# Shaping a nanobody against a DUF433 protein

The target is a bacterial DUF433 domain-containing protein.

Target sequence: MNAHLITVDPEIHSGTPVFFGTRVPIRTLFDHLEAGDALEVFLDDFPSVSRDLAVAVLEEARTGLVADAHPA

Starting nanobody, numbered sequentially along the chain: QVQLVESGGGMVQPGGSLRLSCAASGFTFRGGMMSWVRRAPGKGPEWVSDIDRRGRYKWYADSVKGRFTISRDNAKNTLYLQMNSLKPEDTALYYCARDDGSKPYDYEHWGQGTQVTVSS

Structure prediction before any mutation:
């Protein structure tokens, strides 16, 4: 499902999930947004992460959260 | 040419503190993530800590979390590692590294490092 979004590699941050093809932890996007910065600030700080990849991760997180909600 | 020069190592007793520095030149220091990596005797490299280009986010290996603090001064092109509550297992040669997009650490561009020895 998310094989093209995330890399888990023991040689990168001891297996911490990162954006595919980068060294940037997935968590970093959310930490950035939770600190009040716009997506554009995150992309400027981490240029190895494309906008499309960052948005795809955000969409996957939204979809997963909604799918886990108890259907009425 | 890219240069990373580590300093601040030494011998300390268990529980002691040291502050490592890494002076950088030959590249845009504030343009990317920086790391500390260590190599204990007879072992391969071990990631210690990462810091983002602005110094807003910091990541630590579980073995050092709560004891080490990474920081950077982009005006001085310098990376720091404050090491508190040092243990014998922290004994290693410490290197700084830059994120250049490489997946594994780029050992060929590392300098001599700075030796940290923790023993009674």
């Amino acid at each position: 499902m998310n094989a093209h979004l995330i890399t888990v590699d023991p040689e990168i941050h001891s297996g911490t999930p990162v954006f595919f093809g980068t060294r940037v932890p997935i968590r970093t996007l959310f930490d950035h947004l939770e600190a009040g910065d716009a997506l554009e600030v995150f992309l400027d700080d981490f240029p190895s992460v494309s906008r499309d990849l960052a948005v795809a991760v955000l969409e996957e997180a939204r979809t997963g959260l909604v799918a886990d909600a108890h259907p009425a | 040419q890219v240069q990373l020069v580590e300093s601040g190592g030494g011998m300390v007793q268990p529980g002691g503190s040291l502050r490592l520095s890494c002076a950088a030149s030959g590249f845009t220091f504030r343009g990317g993530m920086m790391s500390w990596v260590r190599r204990a005797p007879g072992k391969g490299p071990e990631w210690v800590s990462d810091i983002d280009r602005r110094g807003r986010y910091k990541w630590y290996a579980d073995s050092v979390k709560g004891r080490f603090t990474i920081s950077r001064d982009n005006a001085k092109n310098t990376l720091y590692l404050q090491m508190n509550s040092l243990k014998p297992e922290d004994t290693a040669l410490y290197y700084c590294a830059r994120d250049d997009g490489s997946k594994p650490y780029d050992y060929e561009h590392w300098g001599q490092g700075t030796q940290v020895t923790v023993s009674s």

All structures and effects on binding described here are computed by a model, not measured.

## Step 1

What happens when Y105->G removes an aromatic ring from the binder's CDR3 loop?

Prediction: The variant scores below the starting sequence, which remains the working design. Neither can be placed reliably on the target, so contacts cannot explain the loss. Glycine gives up surface and loosens a loop, and either effect could contribute.

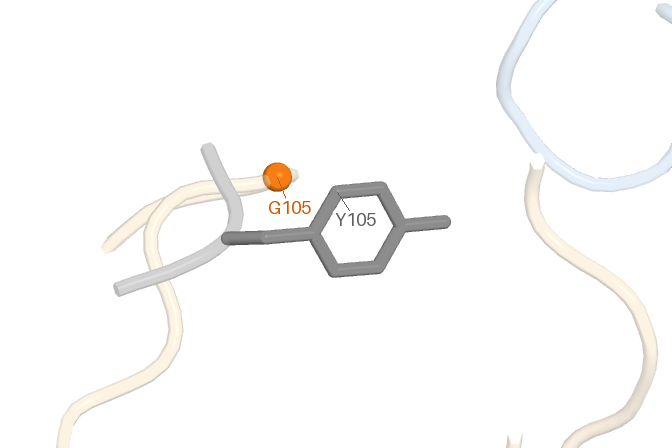
Overlay for Y105->G, with the old side chain gray and the new one orange; target residues, blue in close-ups, are too distant to be drawn here. Each close-up shows one of several predicted models, with close polar atoms joined by dashes; the description keeps to bonds found in a majority of the models.

## Step 2

How does the binder respond to Y57->P + D99->S, in CDR2 and CDR3 respectively?

Prediction: Predicted affinity decreases, and the pair is dropped. Proline restricts the backbone and serine removes a negative charge, but with no dependable binding geometry before or after, the cause stays open.

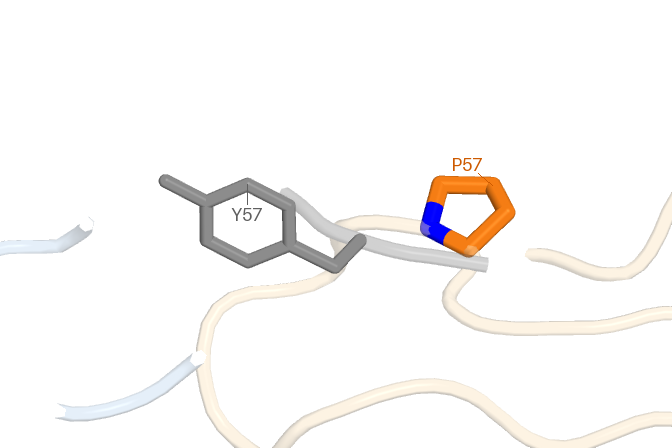
Overlay for Y57->P, with no target residue near enough to draw.

## Step 3

Suppose we combine one CDR2 change with two in CDR3: what comes of Y57->N + S102->R + K103->T?

Prediction: The variant scores about level with the working design and is not adopted. It does settle into a definite position, although the new side chains only graze the target: binder N57 near target T28, H32 and F46, binder R102 near target G21, and binder T103 near target R23. A definite position alone need not raise predicted affinity.

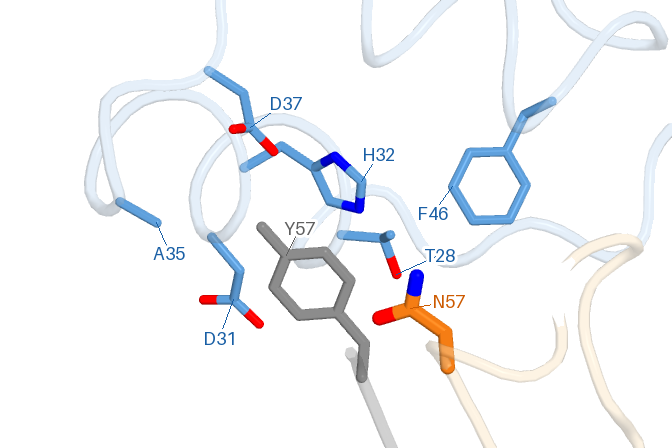
Y57->N among target T28, D31, H32, A35, D37 and F46.

## Step 4

What should we expect from D50->Q + R53->Y + W59->L, all in CDR2?

Prediction: This combination scores below the working design. It removes two charges and replaces a broad ring with a smaller aliphatic side chain. The binder's placement is uncertain both before and after, so we cannot trace the loss to a contact.

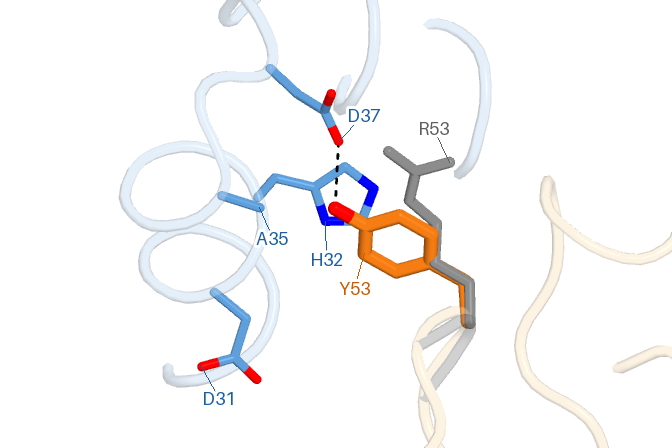
Overlay for R53->Y, with target D31, H32, A35 and D37.

## Step 5

And what about an overlapping CDR2 set, R53->Y + R54->N + W59->L?

Prediction: Computed affinity decreases, and the starting sequence stays. The loop gives up two arginines and a tryptophan. Sharing two changes with step 4 casts suspicion on those two, but neither is tested alone and there is no trustworthy complex to inspect.

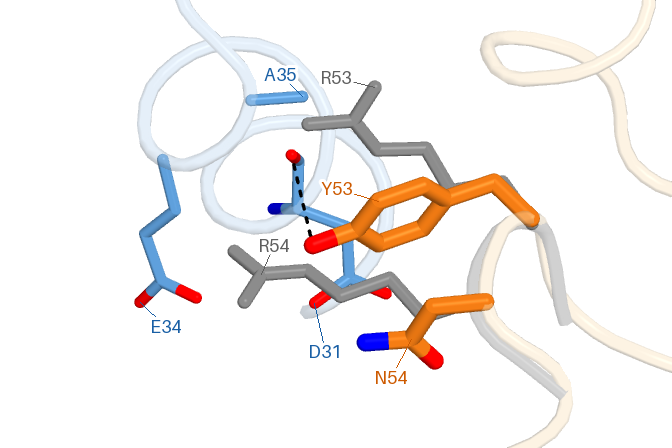
Overlay for R53->Y + R54->N, with target D31, E34 and A35.

## Step 6

What does D50->Q do by itself, replacing a CDR2 acid with a longer, neutral amide?

Prediction: It lowers predicted affinity and is discarded. Because the change stands alone, we learn that binder position 50 favors aspartate over glutamine. Without a settled geometry, we cannot tell whether charge or length is responsible.

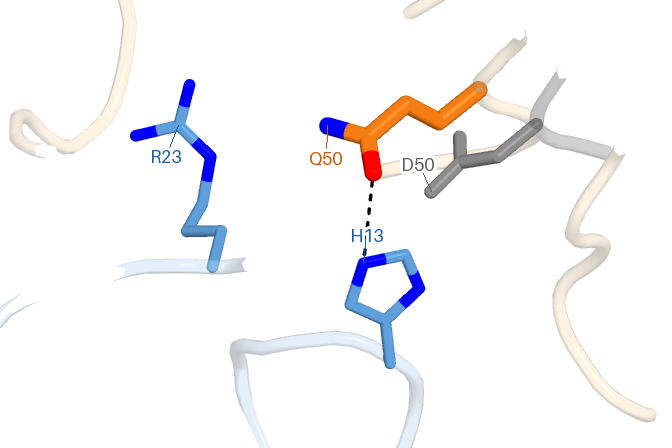
D50->Q beside target H13 and R23.

## Step 7

How does R56->K fare, exchanging one positive CDR2 side chain for another?

Prediction: Predicted affinity is essentially unchanged, and the binder keeps R56. The shared charge may make the two interchangeable here, though neither version docks clearly enough to show this.

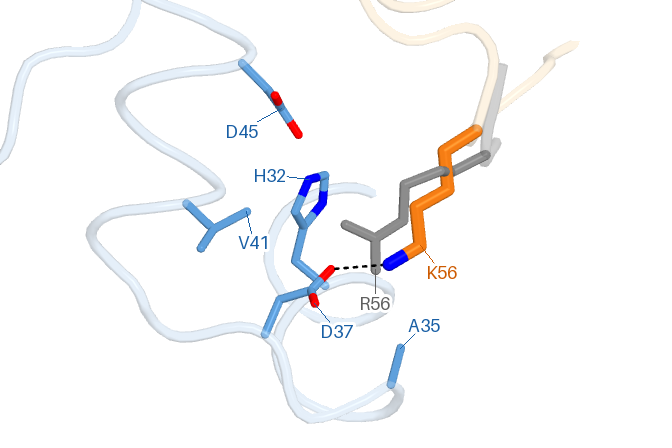
R56->K with target H32, A35, D37, V41 and D45.

## Step 8

What follows from S35->Y + R54->K, which adds a ring in CDR1 and swaps positive residues in CDR2?

Prediction: The pair scores above the starting sequence and becomes the working design. Where the placement was uncertain, there is now a defined complex. Binder Y35 lies against target R23, while binder K54 forms salt bridges with target D44 and D45 and rests against the latter.

Both pairings make chemical sense: an aromatic ring offers arginine a flat surface, and lysine complements neighboring acids. The changes arrive together, so neither can claim the gain alone.

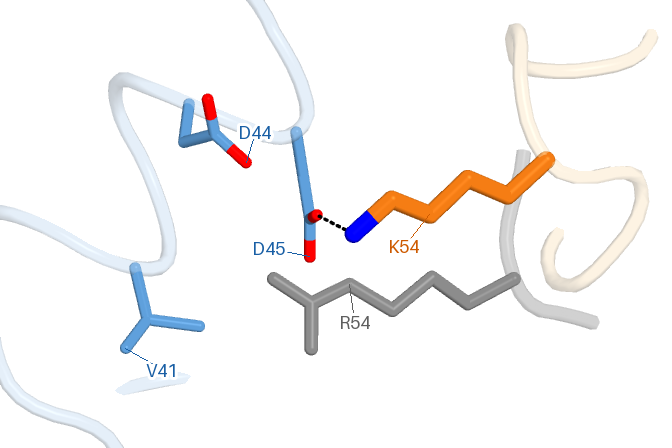
R54->K near target V41, D44 and D45.

## Step 9

Next door in CDR2, what is the effect of R53->N?

Prediction: Predicted affinity decreases sharply, so the arginine stays. In the working design, binder R53 forms a salt bridge with target D44, hydrogen bonds to that residue's backbone and leans on target P47. With asparagine, the complex is no longer well defined. The shorter, neutral side chain probably lacks both the reach and the charge to engage this acidic patch.

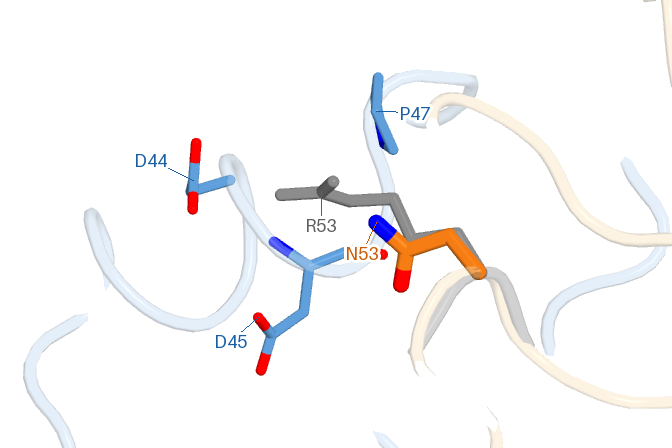
Overlay for R53->N, with target D44, D45 and P47.

## Step 10

What if M33->Q puts a polar side chain of similar length in place of a CDR1 methionine?

Prediction: Modelled affinity increases, and Q33 joins the working design. Binder M33 sits against target R23 and F46. Glutamine gives up the F46 contact but stays against R23 and adds a hydrogen bond to its backbone. The likely lesson is that satisfying a polar backbone group is worth more at this spot than the hydrophobic contact.

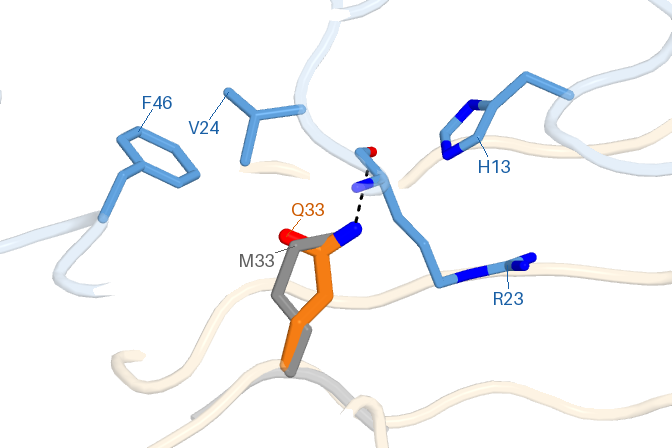
M33->Q among target H13, R23, V24 and F46.

## Step 11

Where does the CDR2 pair K54->T + Y57->H take us?

Prediction: It scores far below the working design and is set aside. Before the changes, binder K54 pairs with target D44 and D45, and binder Y57 nestles against target T28, H32 and F46. Afterwards no reliable arrangement emerges. Losing the charge, shrinking the ring or both could account for this.

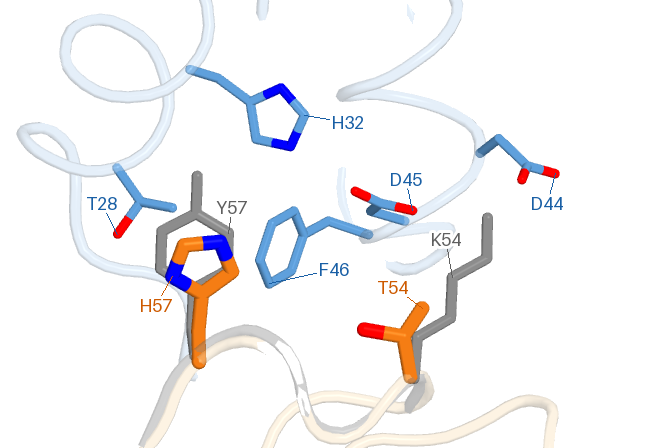
Overlay for K54->T + Y57->H, with target T28, H32, D44, D45 and F46.

## Step 12

What do three aliphatic replacements across CDR1 and CDR2 do, in G31->V + Y35->A + R53->L?

Prediction: They cause a large decrease in predicted affinity and are not kept. Binder G31 only brushes target P47, but binder Y35 contacts target R23 and binder R53 grips target D44. The variant has no clear placement. Step 9 suggests that losing the arginine could be enough, although the other changes may contribute.

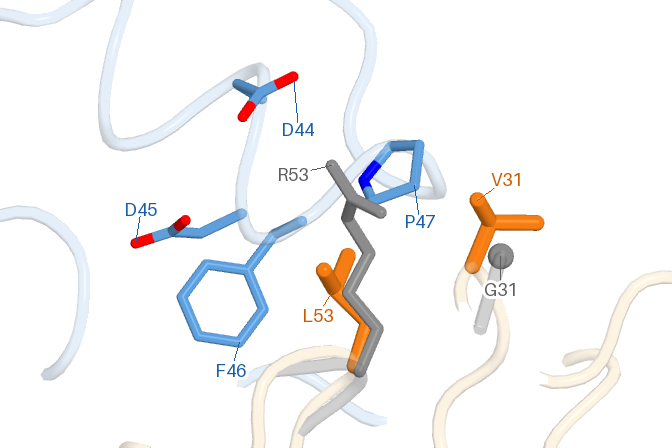
Overlay for G31->V + R53->L, with target D44, D45, F46 and P47.

## Step 13

How do the same two loops take G31->P + D52->K + Y57->P?

Prediction: The result scores far below the working design, which stands. Binder D52 and Y57 both lie against target F46, with Y57 also reaching target T28 and H32, while binder G31 is peripheral. The variant's contacts cannot be read reliably. Two prolines and a charge reversal may disturb the surface that receives target F46, but their effects cannot be separated.

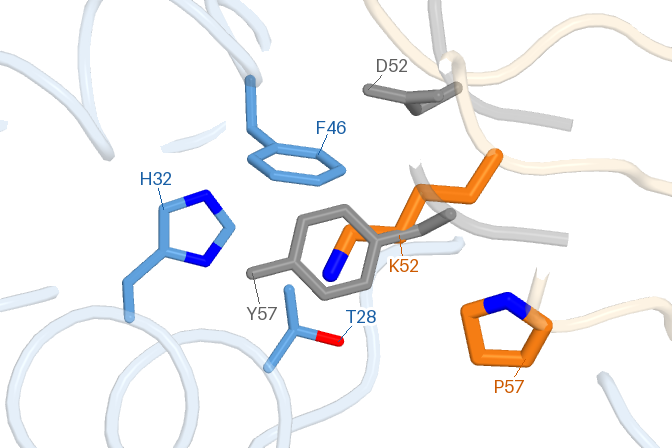
D52->K + Y57->P beside target T28, H32 and F46.

## Step 14

Back in CDR3, what is the consequence of Y105->P?

Prediction: Expected affinity holds about steady, and the working design is unchanged. Binder Y105 touches target E11, whereas proline makes no lasting contact, so that interaction appears dispensable. Glycine's loss in step 1 might therefore reflect flexibility more than the missing ring, though the surrounding sequence differs between the two steps.

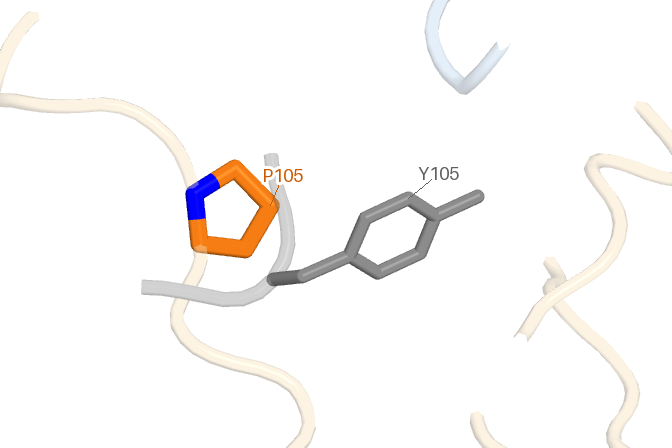
Overlay for Y105->P, with no target residue within drawing distance.

## Step 15

What happens with D99->K + Y105->F, which reverses a charge and removes a hydroxyl in CDR3?

Prediction: The pair scores below the working design and is left behind. Binder residue 99 contacts target R23 as either aspartate or lysine, while the ring at 105 moves from target E11 to F20 and G21. Repulsion between lysine and the target's arginine is a plausible cost, but the shifted ring may also matter.

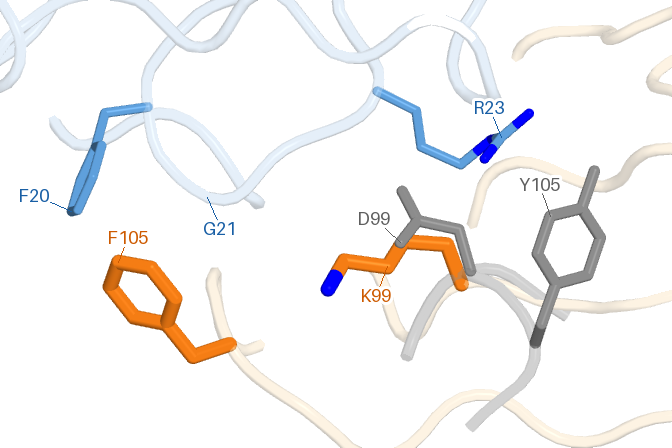
Overlay for D99->K + Y105->F, with target F20, G21 and R23.

## Step 16

With one change in each CDR, how does Q33->M + W59->Q + P104->H compare?

Prediction: Computed affinity decreases steeply, and none of the three is retained. In the working design, binder Q33 hydrogen bonds to the backbone of target R23, binder W59 covers target H13, P25 and F46, and binder P104 meets target E11 and I12.

The variant finds no convincing fit. Methionine is the less favored residue in step 10, yet it still allows a defined complex there, which suggests that one or both of the other changes add to the damage.

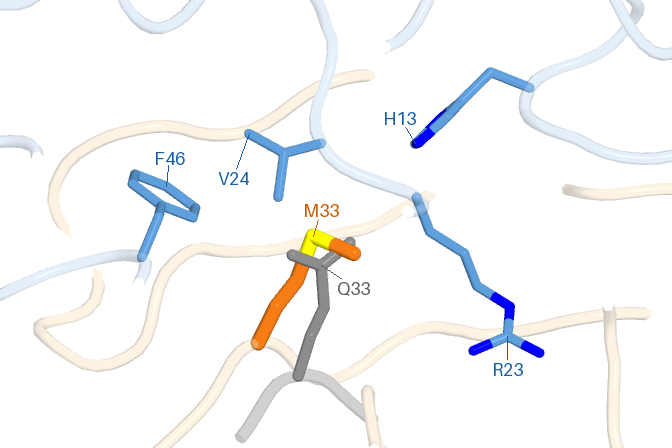
Q33->M with target H13, R23, V24 and F46.

## Step 17

What would you expect of G32->Y + D99->E + Y105->P, spanning CDR1 and CDR3?

Prediction: This variant scores above the working design and replaces it, carrying all three changes forward. Binder E99 lies against target R23 as D99 does, but adds hydrogen bonds to that residue's backbone and to target S48. Binder position 32 has no persistent contact before or after, and P105 gives up the contact with target E11.

Other CDR3 contacts shift too. The backbone of binder S102 gains a hydrogen bond to target R23. Binder K103 gains a salt bridge with target D9 and settles against target I12, which binder P104 leaves. Glutamate's extra reach is an attractive explanation, especially as Y105->P alone makes little difference, but no variant isolates it.

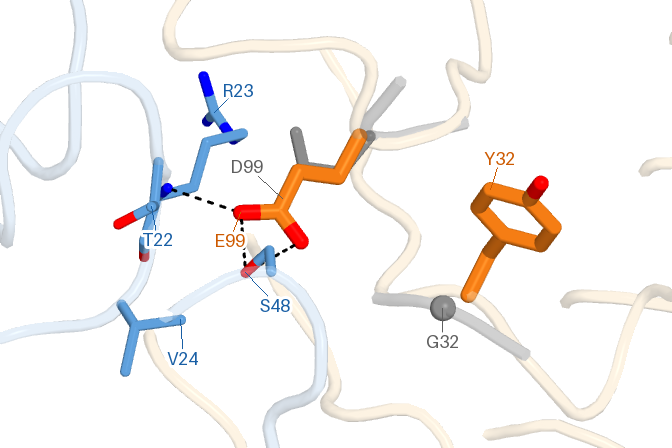
G32->Y + D99->E with target T22, R23, V24 and S48.

## Step 18

What does the CDR2 change K54->T do on its own?

Prediction: Predicted affinity decreases greatly, so lysine remains. Binder K54 now rests against target D45 and forms a salt bridge with it, whereas threonine hardly reaches that residue. This points to a need for a long, positive side chain, and suggests that the same change could explain much of the loss in step 11.

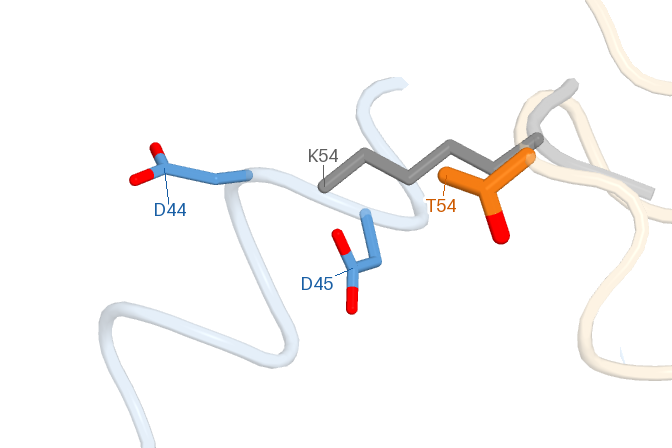
K54->T beside target D44 and D45.

## Step 19

What if rings replace two CDR2 acids, in D50->H + D52->Y?

Prediction: The variant scores far below the working design and is not taken up. Binder D50 touches and hydrogen bonds to target H13 and forms a salt bridge with target R23, while binder D52 lies against target F46. With the rings in place, the binding geometry becomes uncertain. Loss of the salt bridge and crowding are both plausible causes.

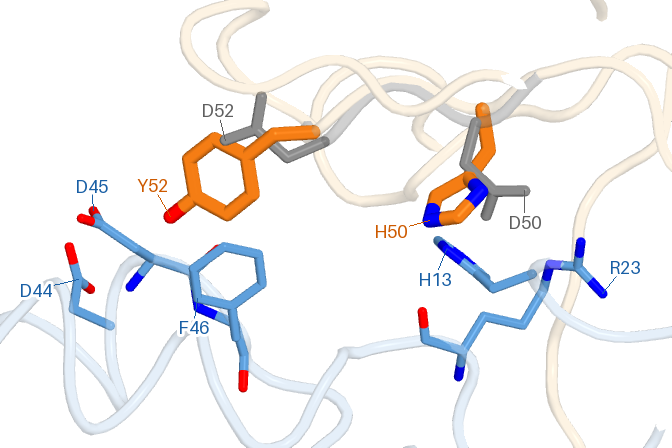
Overlay for D50->H + D52->Y, with target H13, R23, D44, D45 and F46.

## What this target wants from a binder

The best design overall comes from step 17 and carries G32->Y + M33->Q + S35->Y + R54->K + D99->E + Y105->P. It scores far above the start, and its interface is predicted with moderate confidence.

Final sequence: QVQLVESGGGMVQPGGSLRLSCAASGFTFRGYQMYWVRRAPGKGPEWVSDIDRKGRYKWYADSVKGRFTISRDNAKNTLYLQMNSLKPEDTALYYCAREDGSKPPDYEHWGQGTQVTVSS

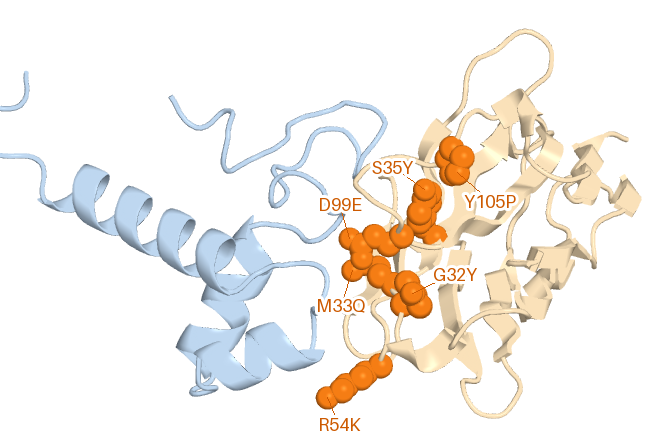
The whole final complex, with the target pale blue, the binder pale orange and side chains that differ from the start as orange spheres.

Opposite target D44 and D45, the predictions favor long, positive side chains. Binder R53 and K54 have the clearest support, since a shorter, neutral residue at either position sharply lowers predicted affinity. Binder R56 adds a salt bridge to target D45.

Around target R23, they favor acids and hydrogen-bonding groups. Single changes support binder D50 and Q33, while E99 and the aromatic Y35 are supported only in combinations. Nearby, binder S102 hydrogen bonds along target G21 to R23, and binder K103 pairs with target D9 and E11.

Aromatic residues supply much of the remaining modelled surface: binder Y57 and W59 join the small D52 around target F46, and framework W47 meets target H13 and S14. None of these is tested alone. The ring at binder position 105 can give way to proline, although glycine is disfavored in the starting sequence.

Above all, the predictions argue against removing the charges at binder positions 50, 53 and 54. More tentatively, they disfavor a positive residue at 99, bulky residues at 52, proline at 57 and loss of the tryptophan at 59.